# Mutating an antibody Fv against the flagellar chaperone FliS

The antibody covered a helical face of the flagellar secretion chaperone FliS. Leucines, an alanine and aromatic side chains made up a hydrophobic patch there, with arginines and acidic residues alongside it.

FliS sequence: MTYAARRPTGSYSVKSYSDIGLETQVMSATPERLITLLYAGARAAIAQARLHLEAGRIVERGQAIGKAIRIVDEGLKLGLNQNAGGEVAANLARLYDYITRTLLTANLKADKEQLDIADRLLADLSEAWQASVDHPAPAVPA

Starting Fv: VH: QVQLVQSGAEVKKPGSSVKVSCKASGGDFNLGITHWVRQAPGQGLEWIGRIFHPMVVTNYNQKFKGRATITADKSTSTAYMELSSLRSEDTAVYYCARPNLEVMRLFQYWGQGTLVTVSS VL: QIQLTQSPSSLSASVGDRVTITCSASSSISEIYWYQQKPGKAPKAWIYYSSKLASGVPSRFSGSGSGTDYTLTISSLQPEDFATYYCQQYSKGTVTFGGGTKVEIK

Backbone model:
Amino acid sequence: MTYAARRPTGSYSVKSYSDIGLETQVMSATPERLITLLYAGARAAIAQARLHLEAGRIVERGQAIGKAIRIVDEGLKLGLNQNAGGEVAANLARLYDYITRTLLTANLKADKEQLDIADRLLADLSEAWQASVDHPAPAVPA
Amino acid sequence: QVQLVQSGAEVKKPGSSVKVSCKASGGDFNLGITHWVRQAPGQGLEWIGRIFHPMVVTNYNQKFKGRATITADKSTSTAYMELSSLRSEDTAVYYCARPNLEVMRLFQYWGQGTLVTVSS
Amino acid sequence: QIQLTQSPSSLSASVGDRVTITCSASSSISEIYWYQQKPGKAPKAWIYYSSKLASGVPSRFSGSGSGTDYTLTISSLQPEDFATYYCQQYSKGTVTFGGGTKVEIK
Repeated sequence: MTYAARRPTGSYSVKSYSDIGLETQVMSATPERLITLLYAGARAAIAQARLHLEAGRIVERGQAIGKAIRIVDEGLKLGLNQNAGGEVAANLARLYDYITRTLLTANLKADKEQLDIADRLLADLSEAWQASVDHPAPAVPA
Repeated sequence: QVQLVQSGAEVKKPGSSVKVSCKASGGDFNLGITHWVRQAPGQGLEWIGRIFHPMVVTNYNQKFKGRATITADKSTSTAYMELSSLRSEDTAVYYCARPNLEVMRLFQYWGQGTLVTVSS
Repeated sequence: QIQLTQSPSSLSASVGDRVTITCSASSSISEIYWYQQKPGKAPKAWIYYSSKLASGVPSRFSGSGSGTDYTLTISSLQPEDFATYYCQQYSKGTVTFGGGTKVEIK
């Protein structure tokens, strides 16, 4: 309900995932596995950004942060079921916006702590998602 | 600033249930986590469980699985913890706690506590 | 479930002393969190990510450690530092606390 059950089409399609290096896994993934892969991909991109920040590689840092932002904005946020997902989908959209704003700030200020904030939030989201998949609950009204 | 206001003290008989409320003001209730922690007299802190509000996902300390139920009412920004089959060893102060988004694993905000006394 | 063991369970020290509290995890964890609690009050956030001070925490406090062994240190104990200190870990959506260390000032 929170995410579409069918293979994604439109702006987070094969081209979007190709830009972030997830194309093969995404093409074969179930909807539940797709969301897991997107969380992992975003966190991997943040880990790369952290390495580049520590090494003073400004262009590479920006590219890695940009990749993380695209995964969150185009993969996770855009995949939300805006009409049927109710208040849960709206809340997740706001949380994803906070994460992408945090990543933008991290790049603008070369701020490792902002990268760590974004990474830990994605970890917590990934853990909650996995718990929801392992122990499915009835659809949330709202 | 987030403020957490809990329901008042309760006296319960063994075998009954208690439901403690935690009303949040300030901040964004729906974007975070509410944890429940108890402290028996003279004892340490014991985590009961949490609710991750964005996905409505709960996790419990194994000790309380089957007895504790954590819920929320988003329209009133109120979280609840219900503990059933009460025993005298459940006598404790029950706290709700919430992190901020910047440090989601740190219990930054705490309610004032609710004393639950279980006696015959 | 990861268990946290705090040591000592209590201590008594003089103003100005250096105080060290330990927290040992039953298996490796990525970081630790610390809380200060005074009698009759809710706990206060004190140290996060093992070593970062929460807002308003005096610079005489420090945290360190990795893996299974973590410490909280007070470089020069003050009268207002009388409290019980708890460590906390978070792993896979679950939380545990240490048993607490009560710090008394002579």

All structures here were computer models, and every binding outcome was predicted from them rather than measured. Binder residues carry the prefix HC (heavy chain) or LC (light chain), and residues without one belong to FliS. Numbering is sequential along each chain and follows no antibody scheme.

In the starting model, CDR-H2 lay over L92, L95, L125, A128 and W129, CDR-H1 met N91 and R94, and CDR-H3 reached Y98, I117, L121 and D124. The light chain engaged E113, R120 and E127. Each variant was built on the best design so far, and only improvements were carried forward.

## HC P54E

Carrying HC P54E, the Fv was predicted to be a far weaker binder than the starting design. The proline in CDR-H2 had rested against L95, whereas the glutamate variant could not be placed reliably on FliS. Burying a carboxylate beside a leucine was probably costly, and the loop may also have missed the rigidity of proline.

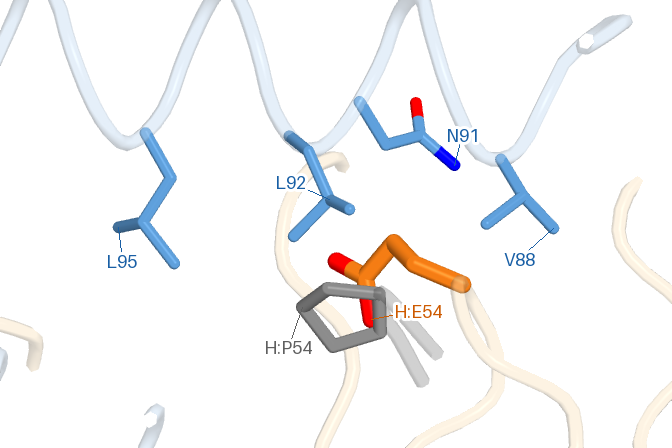
HC P54E laid onto the earlier pose near V88, N91, L92 and L95, with the old side chain gray, the new one orange and FliS residues blue. Dashes in these pictures mark polar contacts in a single prediction; only those that persist from model to model count as bonds in the text.

## HC N30G/R105Y

The computed outcome of HC N30G/R105Y was a large loss of binding. HC N30 had lain against N91, and HC R105 had formed a salt bridge with D124, despite the like charge of R120 nearby. No dependable complex emerged for the variant. Tyrosine could not have kept the salt bridge, a plausible cause, although neither mutation was tested alone.

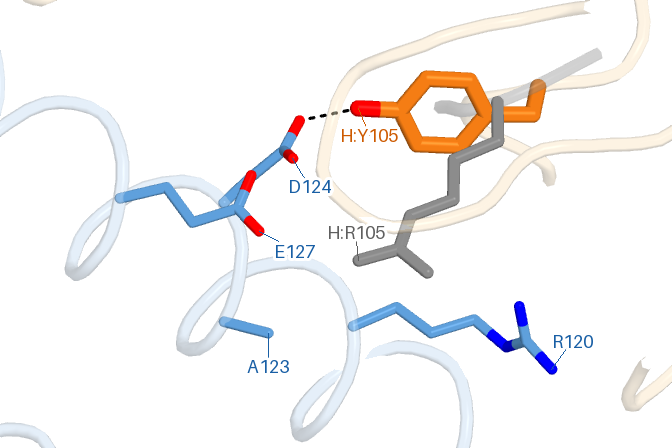
HC R105Y beside R120, A123, D124 and E127 of FliS.

## HC E102I

HC E102I, when compared with the starting design, produced looser predicted binding. The CDR-H3 glutamate had leaned on I117, but isoleucine only grazed I117 and Y98. Elsewhere, LC Y90 lost its hydrogen bond to E127, while the heavy chain gained contacts with E87 and L95. Isoleucine was more hydrophobic, yet its branched shape apparently fitted less well.

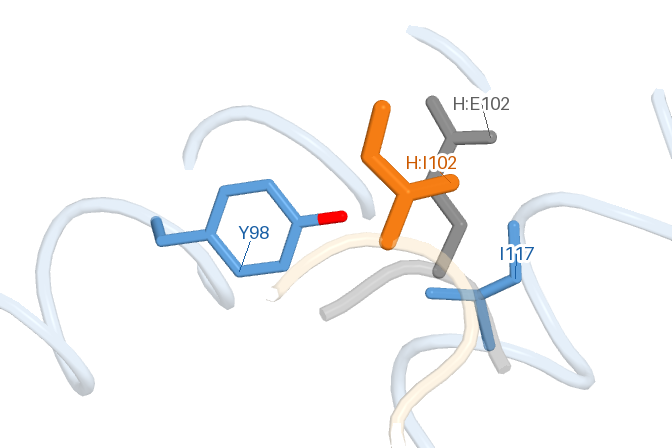
HC E102I with Y98 and I117 of FliS.

## LC Y49R

For the LC Y49R variant, modeled binding persisted essentially unchanged. Like the tyrosine in CDR-L2, arginine lay against R120, and it added a salt bridge with E113, while HC K74 came into contact with E87. The new positive charge also sat close to R120, so repulsion may have canceled the attraction. The tyrosine was retained.

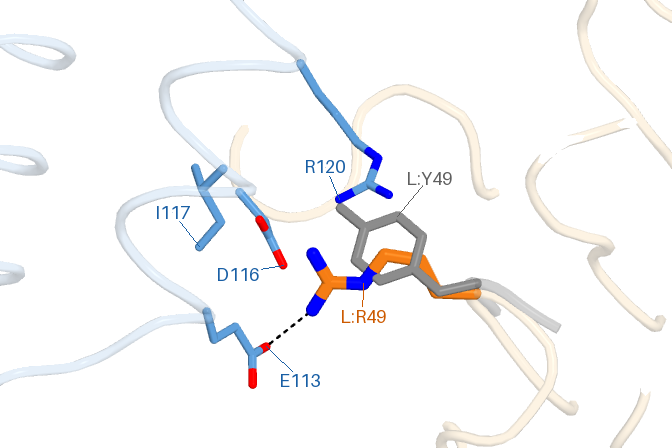
LC Y49R among E113, D116, I117 and R120 of FliS.

## LC E31A/G93Y

Modeling suggested that, upon LC E31A/G93Y, the binder lost much of its affinity. LC E31 had formed a salt bridge with R120, and the backbone of LC G93 had hydrogen-bonded to E127. The variant's position on FliS was uncertain. Alanine removed the charge, and tyrosine may have crowded CDR-L3, so either could have been responsible.

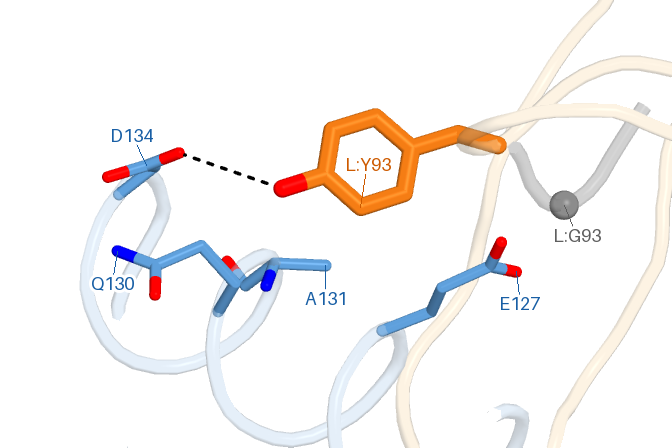
LC G93Y near E127, Q130, A131 and D134 of FliS.

## HC V56G/V57T

When HC V56G/V57T was applied, binding was expected to weaken sharply. HC V56 had only brushed V88, while HC V57 had sat against A128. The model gave no trustworthy contacts for their replacements. Both mutations took hydrophobic surface from CDR-H2, and glycine may also have made the loop too flexible.

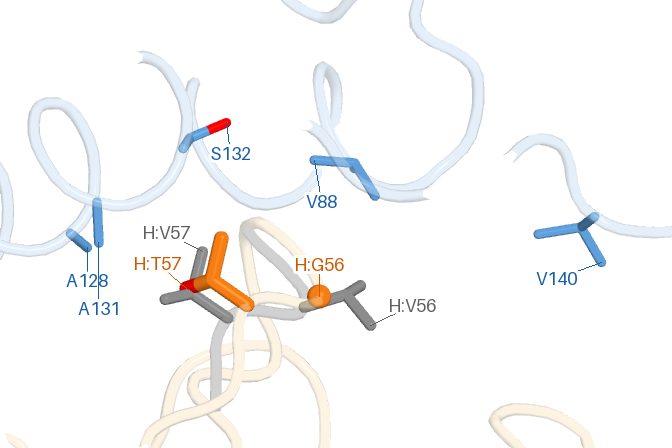
HC V56G/V57T with V88, A128, A131 and S132 of FliS.

## LC S91Y

Carrying LC S91Y, the Fv was predicted to be a stronger binder than the starting design, and it became the best design so far. Neither serine nor tyrosine at this CDR-L3 position touched FliS consistently, so the contacts did not explain the gain. An indirect effect on loop shape was one possibility.

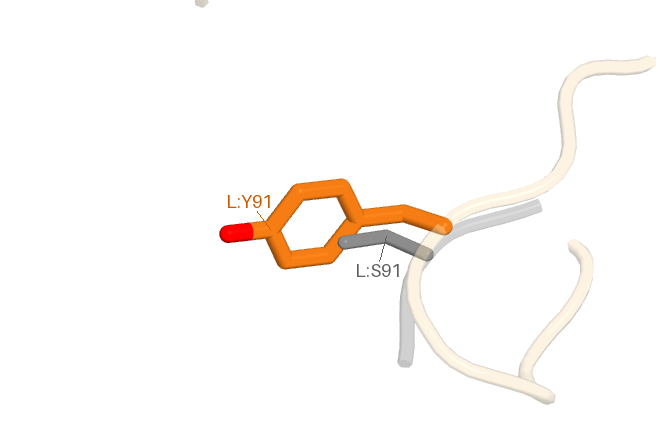
LC S91Y, with no FliS residue close enough to be drawn.

## HC F52Y

The predicted outcome of HC F52Y was a gain in binding, and the mutation was kept alongside LC S91Y. Phenylalanine had covered L125 and A128, and tyrosine preserved those contacts while extending to D124. An aromatic ring with a polar tip probably suited this border between hydrophobic and charged surface, although no new hydrogen bond to FliS was identified.

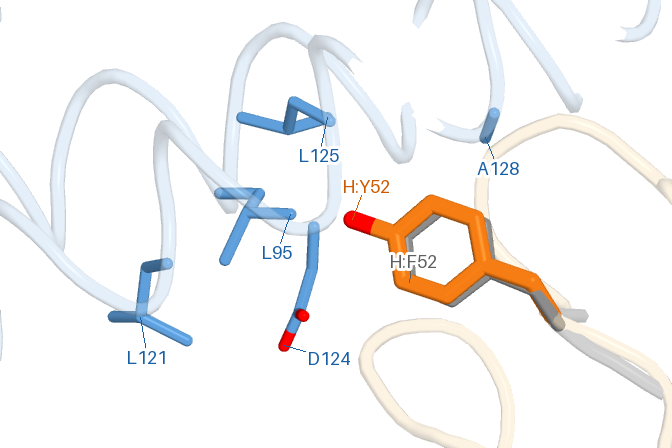
HC F52Y with L95, L121, D124, L125 and A128 of FliS.

## HC L101F/LC Y49H

HC L101F/LC Y49H, when compared with the best design so far, produced looser modeled binding. Phenylalanine kept the leucine's contact with Y98 and added L95, while histidine stayed against R120 and hydrogen-bonded to it.

Elsewhere, HC R105 was no longer close to R120, HC N30 left N91, and HC L31 lost the contact it had by then made with L95. The larger ring may have displaced CDR-H1, though the two mutations were not separated. New local contacts did not guarantee a better interface.

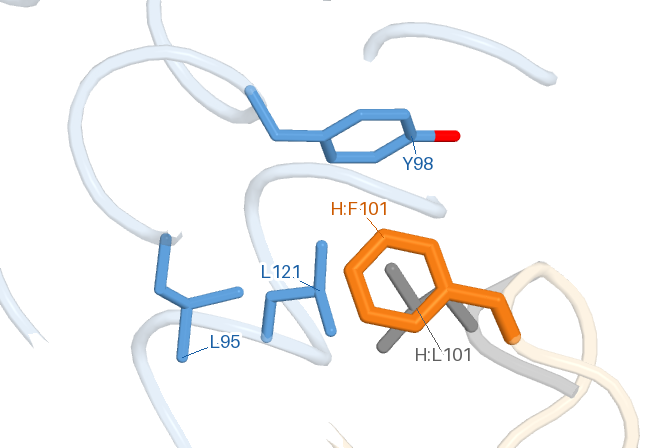
HC L101F beside L95, Y98 and L121 of FliS.

## HC L31V/Y52W

For the HC L31V/Y52W variant, predicted binding deteriorated severely. HC L31 had spanned N91, R94 and L95, and HC Y52 had lain across D124, L125 and A128. The variant found no convincing placement. Valine may have been too short to reach its partners, or tryptophan too bulky for the space.

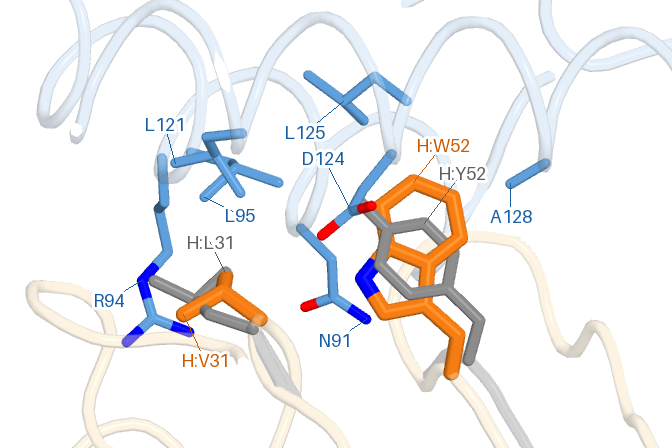
HC L31V/Y52W with N91, R94, L95, D124, L125 and A128 of FliS.

## HC Y52T/M55V

Modeling suggested that, upon HC Y52T/M55V, the binder suffered a large drop in affinity. HC M55 had reached L92, L125, A128 and W129, sharing the hydrophobic patch with the ring of HC Y52. The new complex was too uncertain to interpret, but two short, beta-branched side chains probably could not cover the same surface.

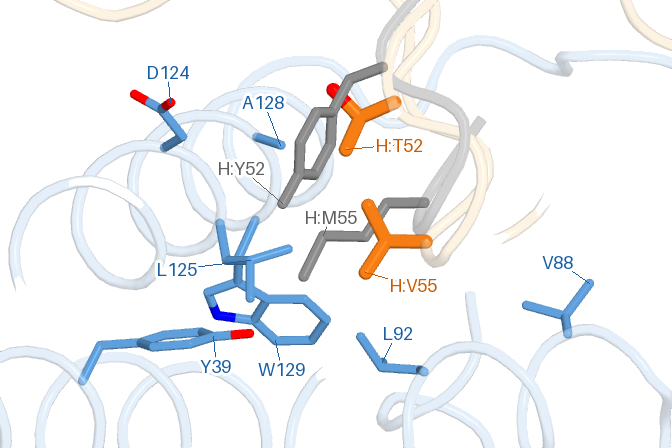
HC Y52T/M55V with Y39, L92, D124, L125, A128 and W129 of FliS.

## HC R105D

When HC R105D was applied, binding was expected to weaken greatly. Arginine had paired with D124, whereas aspartate formed a salt bridge with R120 instead. Meanwhile LC E31 lost its own salt bridge to R120, LC Y49 came away from that residue, and LC Y90 lost its hydrogen bond to E127. Reversing the charge removed an apparent repulsion, but seemingly put the two antibody chains in competition for R120.

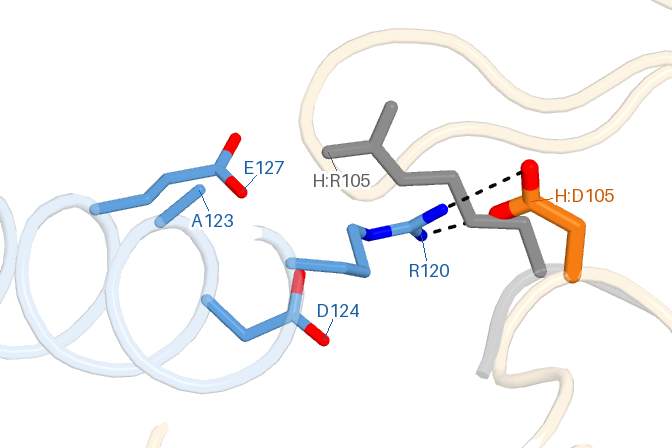
HC R105D near R120, A123, D124 and E127 of FliS.

## HC L31N/R50K

Carrying HC L31N/R50K, the Fv was predicted to be a much weaker binder than the best design so far. HC L31 had fitted against N91, R94 and L95, while HC R50 had only skimmed E127. No reliable binding mode remained. Putting a polar amide in place of leucine was a plausible cause, but the lysine could also have contributed.

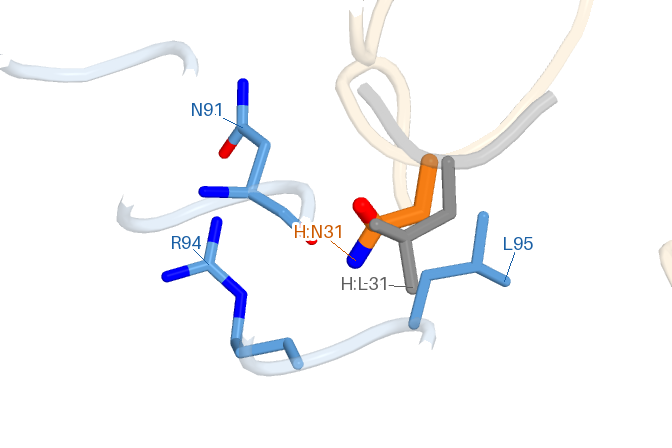
HC L31N beside N91, R94 and L95 of FliS.

## HC L101E

The computed outcome of HC L101E was a heavy loss of binding. The CDR-H3 leucine had pressed against Y98, and with glutamate the model no longer settled on a clear complex. As with HC P54E, the likely cost was stripping water from a charge at a largely nonpolar site.

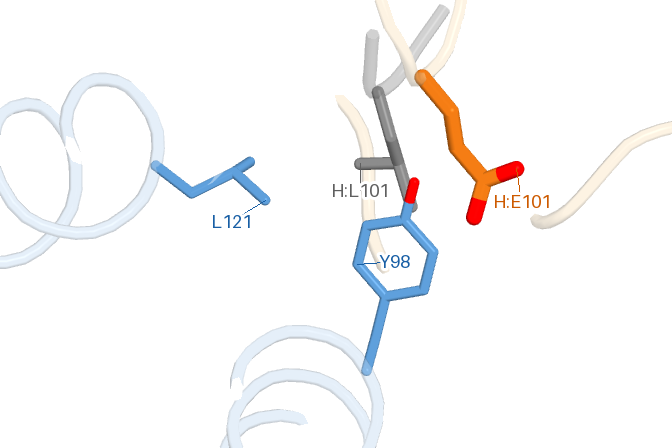
HC L101E with Y98 and L121 of FliS.

## HC N30G/V56I

HC N30G/V56I, when compared with the best design so far, produced tighter predicted binding, and both mutations were kept. Isoleucine settled against V88, which valine had hardly reached, while glycine retained only a trace of the asparagine's contact with N91. The framework residue HC K74 now met E87 and hydrogen-bonded to N91, although it also approached the positive R94.

Better hydrophobic packing and extra room for the lysine may both have helped, and neither mutation could be credited alone. The result also suggested that the tyrosine had been the main liability in HC N30G/R105Y.

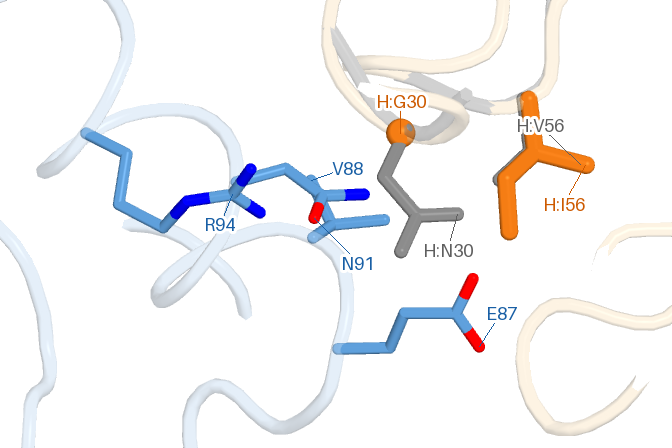
HC N30G/V56I with E87, V88, N91 and R94 of FliS.

## The final design

The best design overall combined HC N30G/F52Y/V56I with LC S91Y. It was predicted to bind far better than the starting Fv, and its interface was modeled with confidence.

Final Fv: VH: QVQLVQSGAEVKKPGSSVKVSCKASGGDFGLGITHWVRQAPGQGLEWIGRIYHPMIVTNYNQKFKGRATITADKSTSTAYMELSSLRSEDTAVYYCARPNLEVMRLFQYWGQGTLVTVSS VL: QIQLTQSPSSLSASVGDRVTITCSASSSISEIYWYQQKPGKAPKAWIYYSSKLASGVPSRFSGSGSGTDYTLTISSLQPEDFATYYCQQYYKGTVTFGGGTKVEIK

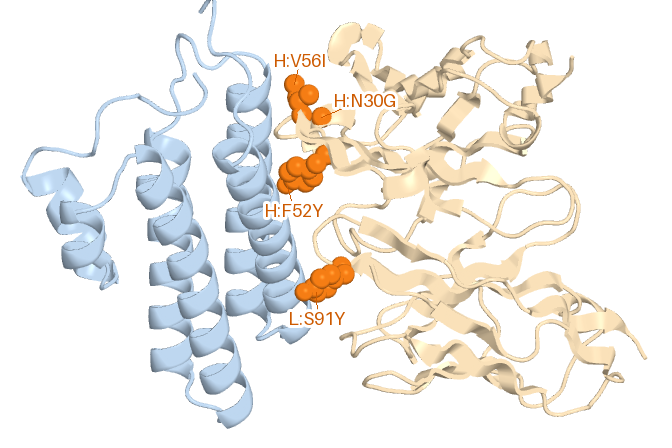
The whole final complex, with FliS pale blue, the Fv pale orange and the side chains that differ from the start as orange spheres.

## What FliS wanted from a binder

The predictions favored close-fitting, largely nonpolar side chains over the hydrophobic patch. In CDR-H2, these were HC P54 on L95, the long HC M55 reaching Y39, L92, L125, A128 and W129, HC I56 on V88, HC V57 on A128, and HC Y52 at the border with D124. HC L31 on L95, HC L101 on Y98 and HC M104 on L121 extended the cover. HC E102 was preferred to isoleucine against I117, and LC Y91 was favored without any steady contact.

Around the patch, the favored design matched charges: HC D28 with R94, HC R50 with E127, HC R105 with D124, LC E31 with R120 and LC K52 with E113. LC Y90 and the backbone of LC G93 supplied hydrogen bonds to E127.

The clearest things to avoid were acidic residues at HC positions 54, 101 and 105. Paired mutations also argued, less directly, against shortening the hydrophobic side chains of CDR-H1 and CDR-H2 or making them polar. Overall, the predictions favored modest extensions of existing packing that left the surrounding salt bridges intact.